# Designing a nanobody against the beta-lactamase repressor

A protein surface that mixes charged, aromatic and aliphatic groups poses a matching problem. Burying a greasy side chain can favor binding, while burying a polar one costs it its water, which a well-placed partner must replace. The site here, on the Staphylococcus beta-lactamase repressor, offers such a mixture across helices, strands and loops.

Target sequence: MTEKAPDISNAEWEIINVLWTQSPLSANHIIEQVQQSKAWNEKTIRTLITRLYKKGLLSREKQDGVYQYTPTVEEDYMKYEKTKTLVNQLYGGDVKSLVLNFVEQKELNEQDLQELHDLLEDLDK

Starting nanobody (VHH): QVQLVESGGGLVQAGGSLRLSCAASGFTGKIYVTYWYRQAPGKEREWVAAIHWNEGDTEYADSVKGRFTISRDNAKNTVYLQMNSLKPEDTAVYYCYVISGREYWGQGTQVTVSA

The predicted pose of the binder on its target:
Amino acid sequence: MTEKAPDISNAEWEIINVLWTQSPLSANHIIEQVQQSKAWNEKTIRTLITRLYKKGLLSREKQDGVYQYTPTVEEDYMKYEKTKTLVNQLYGGDVKSLVLNFVEQKELNEQDLQELHDLLEDLDK
Amino acid sequence: QVQLVESGGGLVQAGGSLRLSCAASGFTGKIYVTYWYRQAPGKEREWVAAIHWNEGDTEYADSVKGRFTISRDNAKNTVYLQMNSLKPEDTAVYYCYVISGREYWGQGTQVTVSA
Repeated sequence: MTEKAPDISNAEWEIINVLWTQSPLSANHIIEQVQQSKAWNEKTIRTLITRLYKKGLLSREKQDGVYQYTPTVEEDYMKYEKTKTLVNQLYGGDVKSLVLNFVEQKELNEQDLQELHDLLEDLDK
Repeated sequence: QVQLVESGGGLVQAGGSLRLSCAASGFTGKIYVTYWYRQAPGKEREWVAAIHWNEGDTEYADSVKGRFTISRDNAKNTVYLQMNSLKPEDTAVYYCYVISGREYWGQGTQVTVSA
């Protein structure tokens, strides 16, 4: 296994996130869910669904004359790959620099820091 | 253990034909889509053809339409790429790419088309 995963646009990512939360869904149900948080028209969302299907990131099957869509990839896998790409591009592959940046920006509260400390102790075993 | 094994590559004269196979084994989940990609020396990997397992839908890059046909054998978990009317421009390493919960790439098979 030697090559990059297919690119997913930010807009396409919003679509597949809905389906990782609840699938299978029809296009109309995907539209309803996406429109709870995005001001996108139906045509835009249908275009994104079609692009994801053509990329092989959604499968579909007719039920009672209506296509039902399901993600073809696991959420945890895709999130890890996207994060790894981000770390490589922005931090030269140095994961600790990503974490340090969040610490420096005060994005981690006392509980977050304690949990990270505990995790690091477990890894040193 | 998941494996994708490409076969059927080789040397062929322009105008000739080859049939590539991508045999999948060790998958515990459903295979949703299989693609063929190719990469010529010094170039980026490019998409060639796709088959969606549920619907049987097929798609082709413009450069191969009418010459290449993708098909599958469900019983063998195998996808084929029939390549006809081959041109020197088709010379590349051909990779199969499968989506089943994750993205999987084969190791590739060399196709060389001589003038």

All structures and binding effects here are predictions, and none has been measured. Residues are numbered sequentially along each chain, with no antibody numbering scheme. Mutations are always in the binder, and each design is compared with the parent, the best design so far.

## 1. N54V

Q: What happens when a CDR2 asparagine becomes valine?

A: N54V comes out ahead in the prediction and becomes the parent. N54 only grazes the target's strand at S59, R60 and E61, whereas V54 rests against E61. A compact nonpolar group probably suits that glutamate's carbon stem better than an amide without a partner.

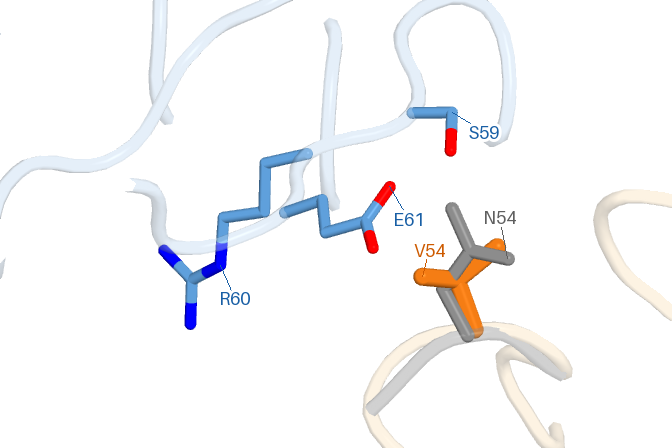
N54V beside target S59, R60 and E61, with the old side chain gray, the new one orange and target residues blue. Dashes in these pictures mark polar contacts in a single prediction; some don't hold up in repeat predictions, and the text doesn't count them.

## 2. Y32P

Q: Can proline stand in for this CDR1 tyrosine?

A: The design comes out behind in the prediction. Y32 lies against target S59 and T72, and with proline the binder has no reliable placement. Losing the broad ring, constraining the backbone, or both could be responsible.

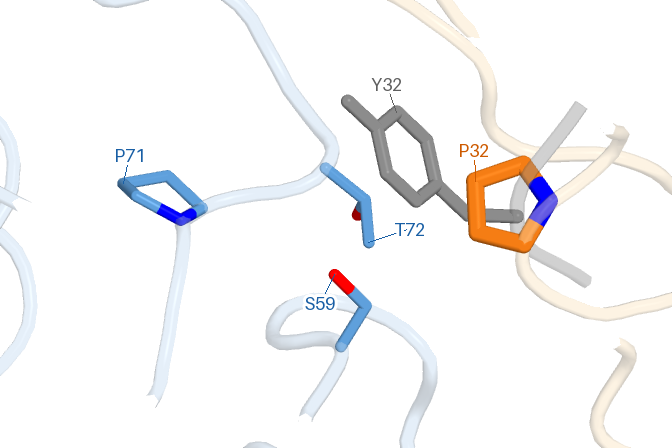
Y32P with target S59, P71 and T72.

## 3. I99D

Q: How does aspartate fare in place of isoleucine in CDR3?

A: I99D comes out far behind in the prediction. I99 covers target G56 and T72, while the variant's binding geometry is uncertain. A carboxylate would probably shed water here without finding a positive partner.

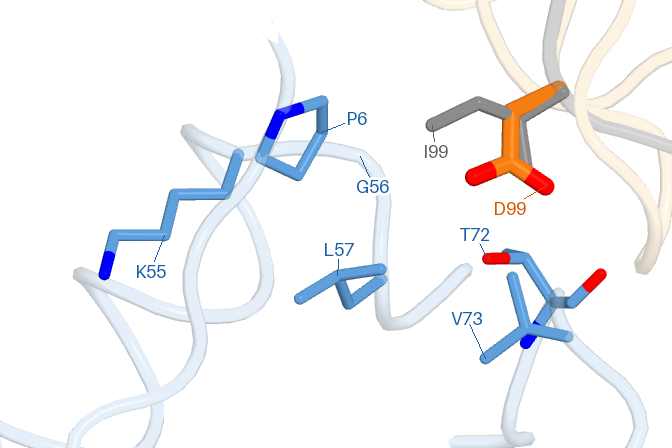
I99D, overlaid on the parent's pose, with target P6, K55, G56, L57, T72 and V73.

## 4. D57P/R102Q

Q: What follows from removing a charge from both CDR2 and CDR3?

A: The pair comes out behind in the prediction. D57 hydrogen-bonds to target Y53 and forms a salt bridge with target R60, but proline merely brushes Y53. Q102 keeps the arginine's contact with target Y77 and loses its salt bridge to E74. Either loss could matter.

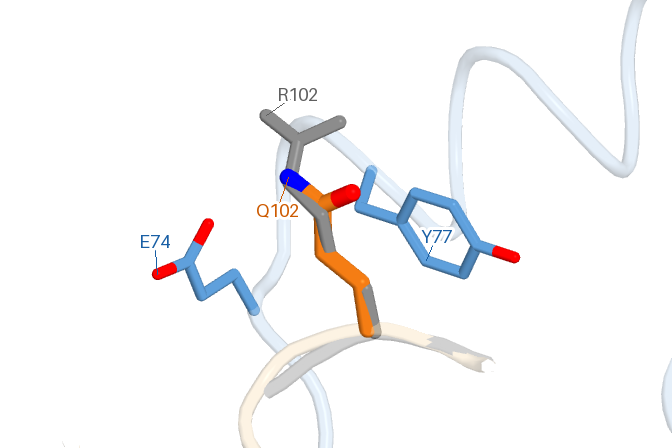
R102Q with target E74 and Y77.

## 5. H52I

Q: Is isoleucine a substitute for this CDR2 histidine?

A: In the prediction, H52I comes out far behind. H52 sits against target Y53, and with isoleucine no dependable pose emerges. A flat ring may fit the tyrosine in a way a branched chain cannot.

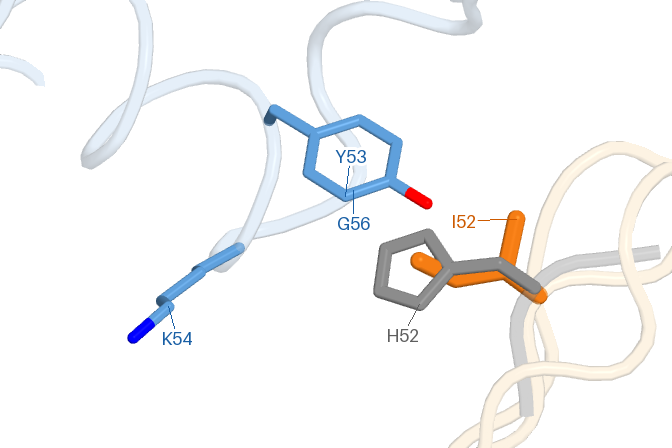
H52I with target Y53, K54 and G56.

## 6. E55P/E59D

Q: What if one CDR2 glutamate becomes proline and another is shortened?

A: This design comes out behind in the prediction. In the parent, E55 touches target R60 and Y67, and E59 forms a salt bridge with target K54. The variant cannot be placed with confidence. Proline may distort the loop, or aspartate may fall short of the lysine.

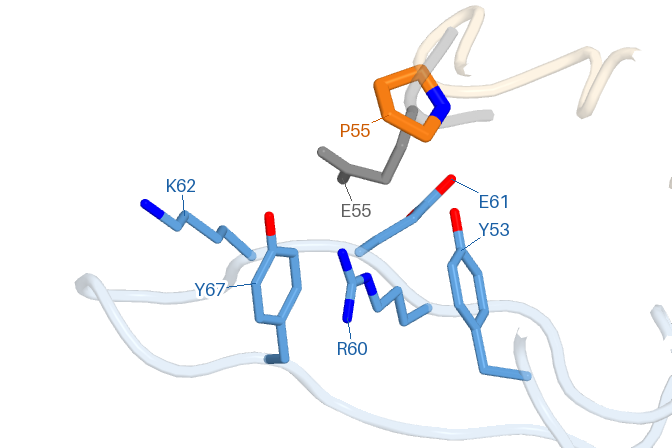
E55P with target Y53, R60, E61, K62 and Y67.

## 7. E55D/R102H

Q: How does a shorter acid in CDR2 work alongside histidine in CDR3?

A: Together they come out ahead in the prediction, and both carry forward. D55 gives up the contact with target Y67 but gains a salt bridge to R60 and a hydrogen bond to Y53, while binder D57 loses its own bond to that tyrosine. H102 stays against target Y77 and replaces the salt bridge to E74 with a hydrogen bond. The shorter acid seems well positioned, though the gain cannot be assigned to either mutation alone.

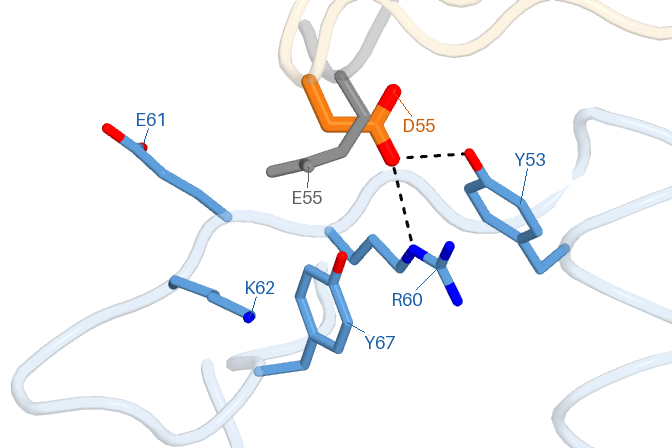
E55D with target Y53, R60, E61, K62 and Y67.

## 8. H52P

Q: What does proline do at position 52 of CDR2?

A: H52P comes out far behind in the prediction. The parent's histidine still leans on target Y53, and the variant has no trustworthy pose. Isoleucine and proline both lack the flat, polar ring, which suggests that the ring itself matters.

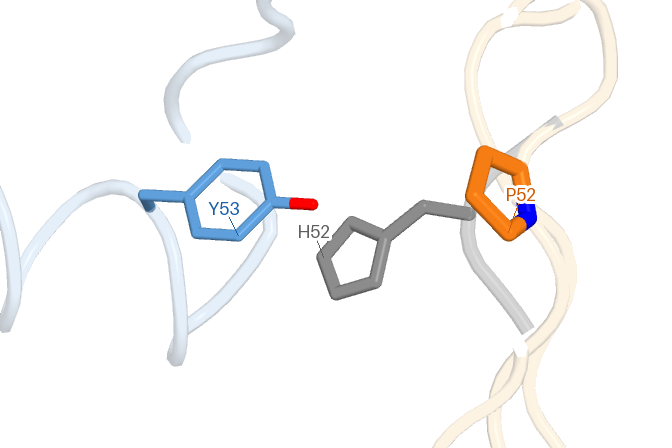
H52P with target Y53.

## 9. D55W

Q: How does tryptophan compare with this CDR2 aspartate?

A: Tryptophan comes out far behind in the prediction, and the complex becomes uncertain. It cannot reproduce D55's salt bridge with target R60, and its bulk may not fit where the aspartate bonds to target Y53.

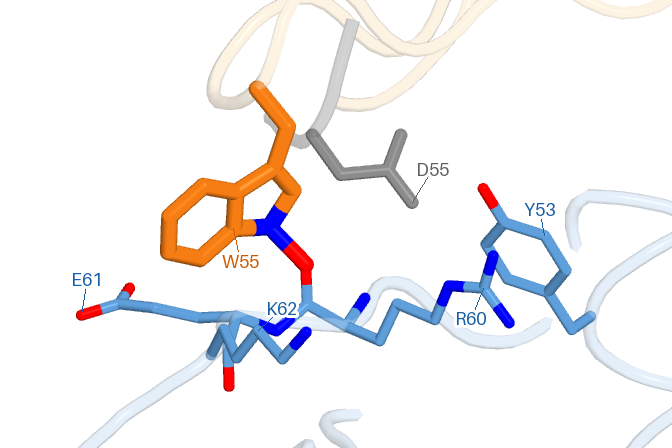
D55W with target Y53, R60, E61 and K62.

## 10. Y32H

Q: Does a smaller aromatic ring suit position 32 in CDR1?

A: Y32H comes out behind in the prediction. Histidine keeps the contact with target T72 but not with S59, so tyrosine's reach appears useful. Binder E103 also ends up near target E81, where like charges may repel.

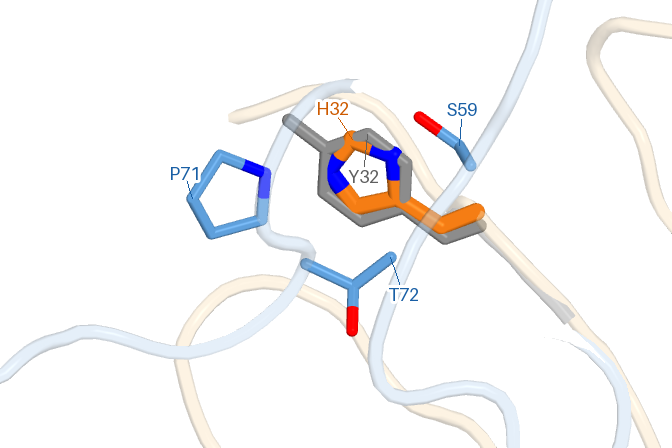
Y32H with target S59, P71 and T72.

## 11. D55Q/H102Y

Q: What do glutamine in CDR2 and tyrosine in CDR3 do together?

A: They come out far behind in the prediction. Q55 still touches target R60 but has neither the salt bridge nor the hydrogen bond to Y53, which returns to binder D57. Y102 lies against target Y77 without bonding to E74. Contact alone seems a poor replacement for these polar links, though their separate costs are unknown.

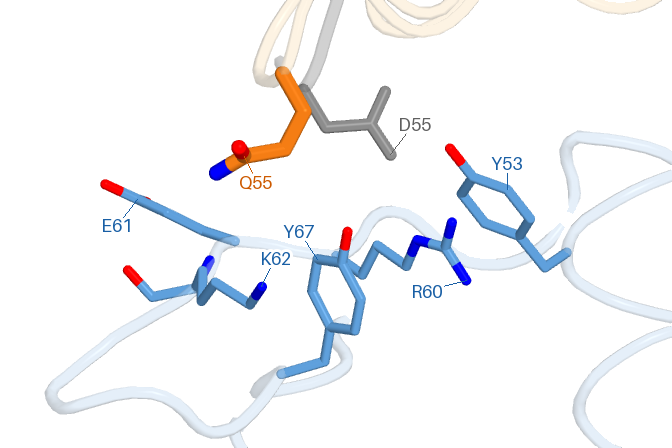
D55Q with target Y53, R60, E61, K62 and Y67.

## 12. Y32S

Q: What if position 32 keeps a hydroxyl on a much smaller side chain?

A: Serine comes out far behind in the prediction, leaving the binder's position unresolved. It is probably too short to span target S59 and T72 as Y32 does. All the replacements tried here are smaller than tyrosine, and all trail it.

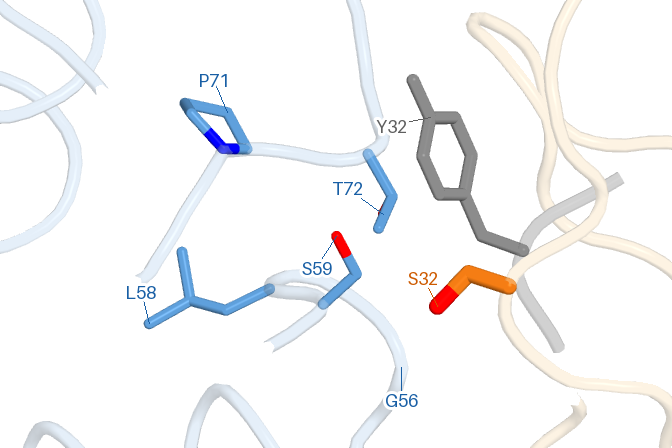
Y32S with target G56, L58, S59, P71 and T72.

## 13. I99L

Q: How does moving a branch point affect this CDR3 residue?

A: I99L comes out behind in the prediction. Leucine retains target G56 but loses T72, and binder E103 again approaches target E81. Since the two side chains are isomers, shape appears to matter as well as greasiness.

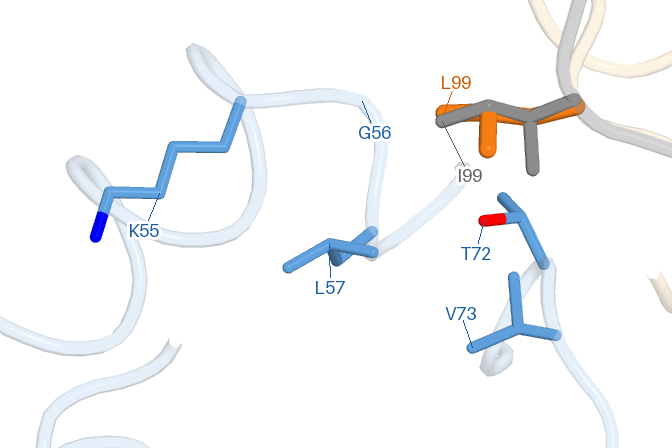
I99L with target K55, G56, L57, T72 and V73.

## 14. E59T/G101F

Q: What comes of threonine in CDR2 and phenylalanine in CDR3?

A: The combination comes out far behind in the prediction, with no credible pose. Threonine cannot make E59's salt bridge to target K54. G101 forms backbone-to-backbone hydrogen bonds with target T72 and E74, a close approach that may leave no room for a ring. Either mutation could be the cause.

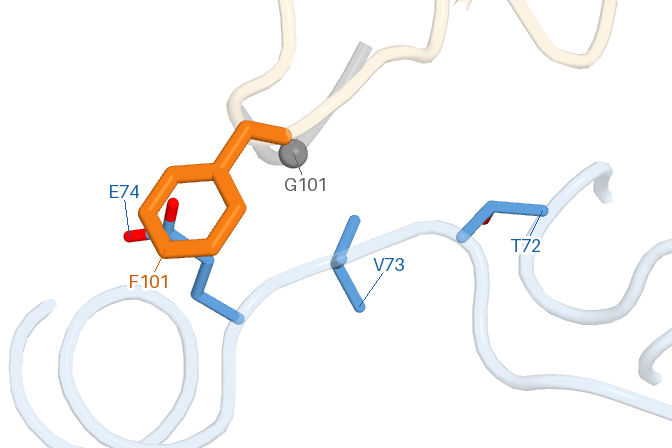
G101F, overlaid on the parent's pose, with target T72, V73 and E74.

## 15. D57W/H102I

Q: How do two hydrophobic substitutions, in CDR2 and CDR3, fare?

A: They come out behind in the prediction. W57 trades the salt bridge with target R60 for contact with Y53 and K54, and I102 keeps target Y77 but drops the bond to E74. Elsewhere, binder Y35 loses its packing against target G56, binder E59 its salt bridge to K54, and binder E103 its backbone hydrogen bond to Y77. The new contacts apparently do not repay these losses.

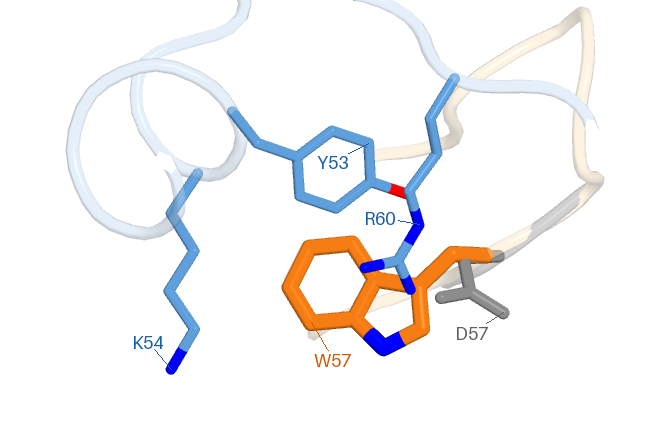
D57W with target Y53, K54 and R60.

## 16. E103F

Q: What happens when a CDR3 glutamate becomes phenylalanine?

A: E103F comes out ahead in the prediction and is the new parent. E103 touches target A5 and Y77 and hydrogen-bonds to Y77. F103 gives up that bonding but nestles among target A5, P6, L57, V73, Y77 and M78. Filling this largely nonpolar patch probably explains the gain, and removing an acid near target E81 may help.

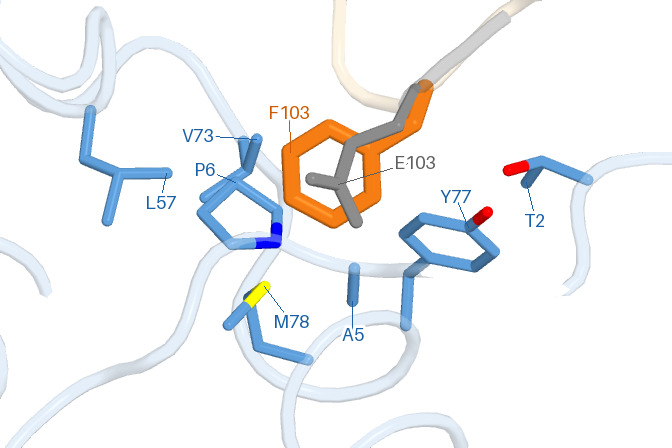
E103F with target T2, A5, P6, L57, V73, Y77 and M78.

## 17. Y97E

Q: What does an acid do at the base of CDR3?

A: Y97E comes out about level in the prediction, so the parent stays. Y97 only skims target P6, and E97 only skims target K4. The position seems too peripheral to contribute much.

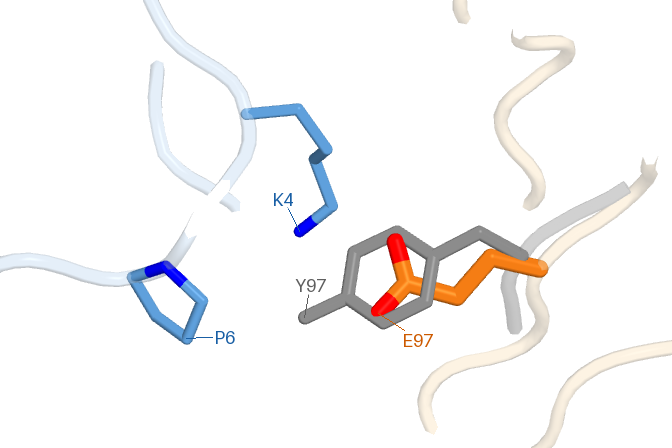
Y97E with target K4 and P6.

## 18. Y35F/Y97H

Q: What if a CDR1 tyrosine loses its hydroxyl while position 97 becomes histidine?

A: This design comes out ahead in the prediction, and both mutations are kept. Y35 touches target G56 and hydrogen-bonds to the backbone of K54, K55 and G56, whereas F35 simply rests on K55 and G56. H97 makes no consistent target contact, and binder F103 gains a backbone hydrogen bond to target Y77. The contacts do not clearly explain the gain, and neither mutation is tested alone.

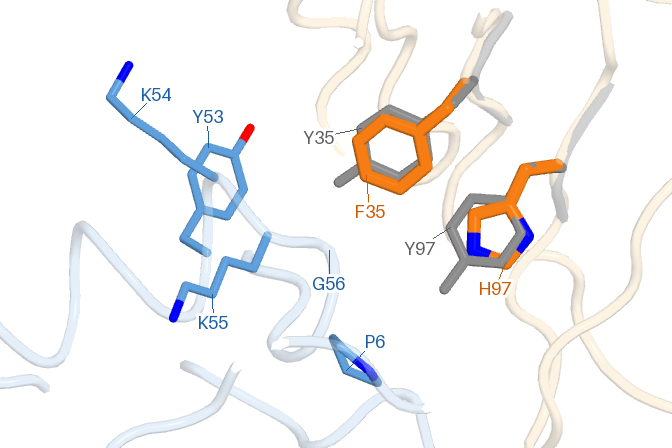
Y35F/Y97H with target P6, Y53, K54, K55 and G56.

## What the predictions favor

The best design overall is Y35F/N54V/E55D/Y97H/R102H/E103F, which comes out far ahead of the start in the prediction, with a confidently modelled interface.

Final sequence: QVQLVESGGGLVQAGGSLRLSCAASGFTGKIYVTFWYRQAPGKEREWVAAIHWVDGDTEYADSVKGRFTISRDNAKNTVYLQMNSLKPEDTAVYYCHVISGHFYWGQGTQVTVSA

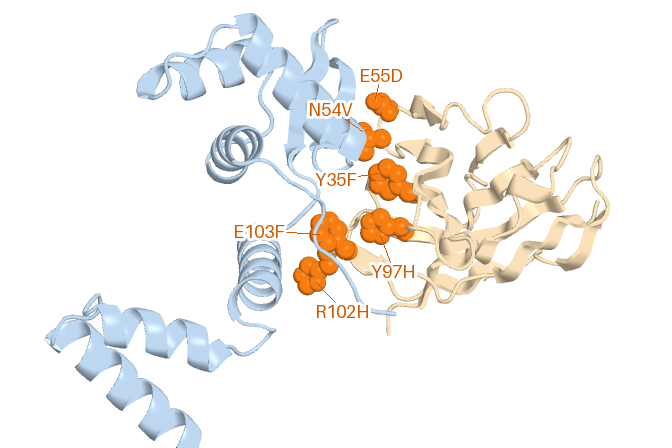
The final complex, with the target pale blue, the binder pale orange and side chains that differ from the start as orange spheres.

The predictions favor closely fitted nonpolar and aromatic side chains: F103 in the target patch around P6, L57, V73, Y77 and M78, I99 over target G56 and T72, Y32 across target S59 and T72, and V54 against target E61. The best design also sets F35 against target K55 and G56, while position 97 appears tolerant.

Polar groups are favored where they have partners. Binder H52 lies against target Y53, the acids D55 and D57 meet target R60, and binder E59 reaches target K54. In CDR3, G101 pairs with the target backbone, and H102 bonds to target E74 while touching Y77. Much of the support for 57, 59, 101 and 102 comes from paired mutations, so their individual roles are less certain.

The predictions argue against shrinking Y32, replacing H52 with an aliphatic residue, charging or reshaping I99, putting proline at the loop contacts tried, and trading the salt bridges to target R60 for bulk.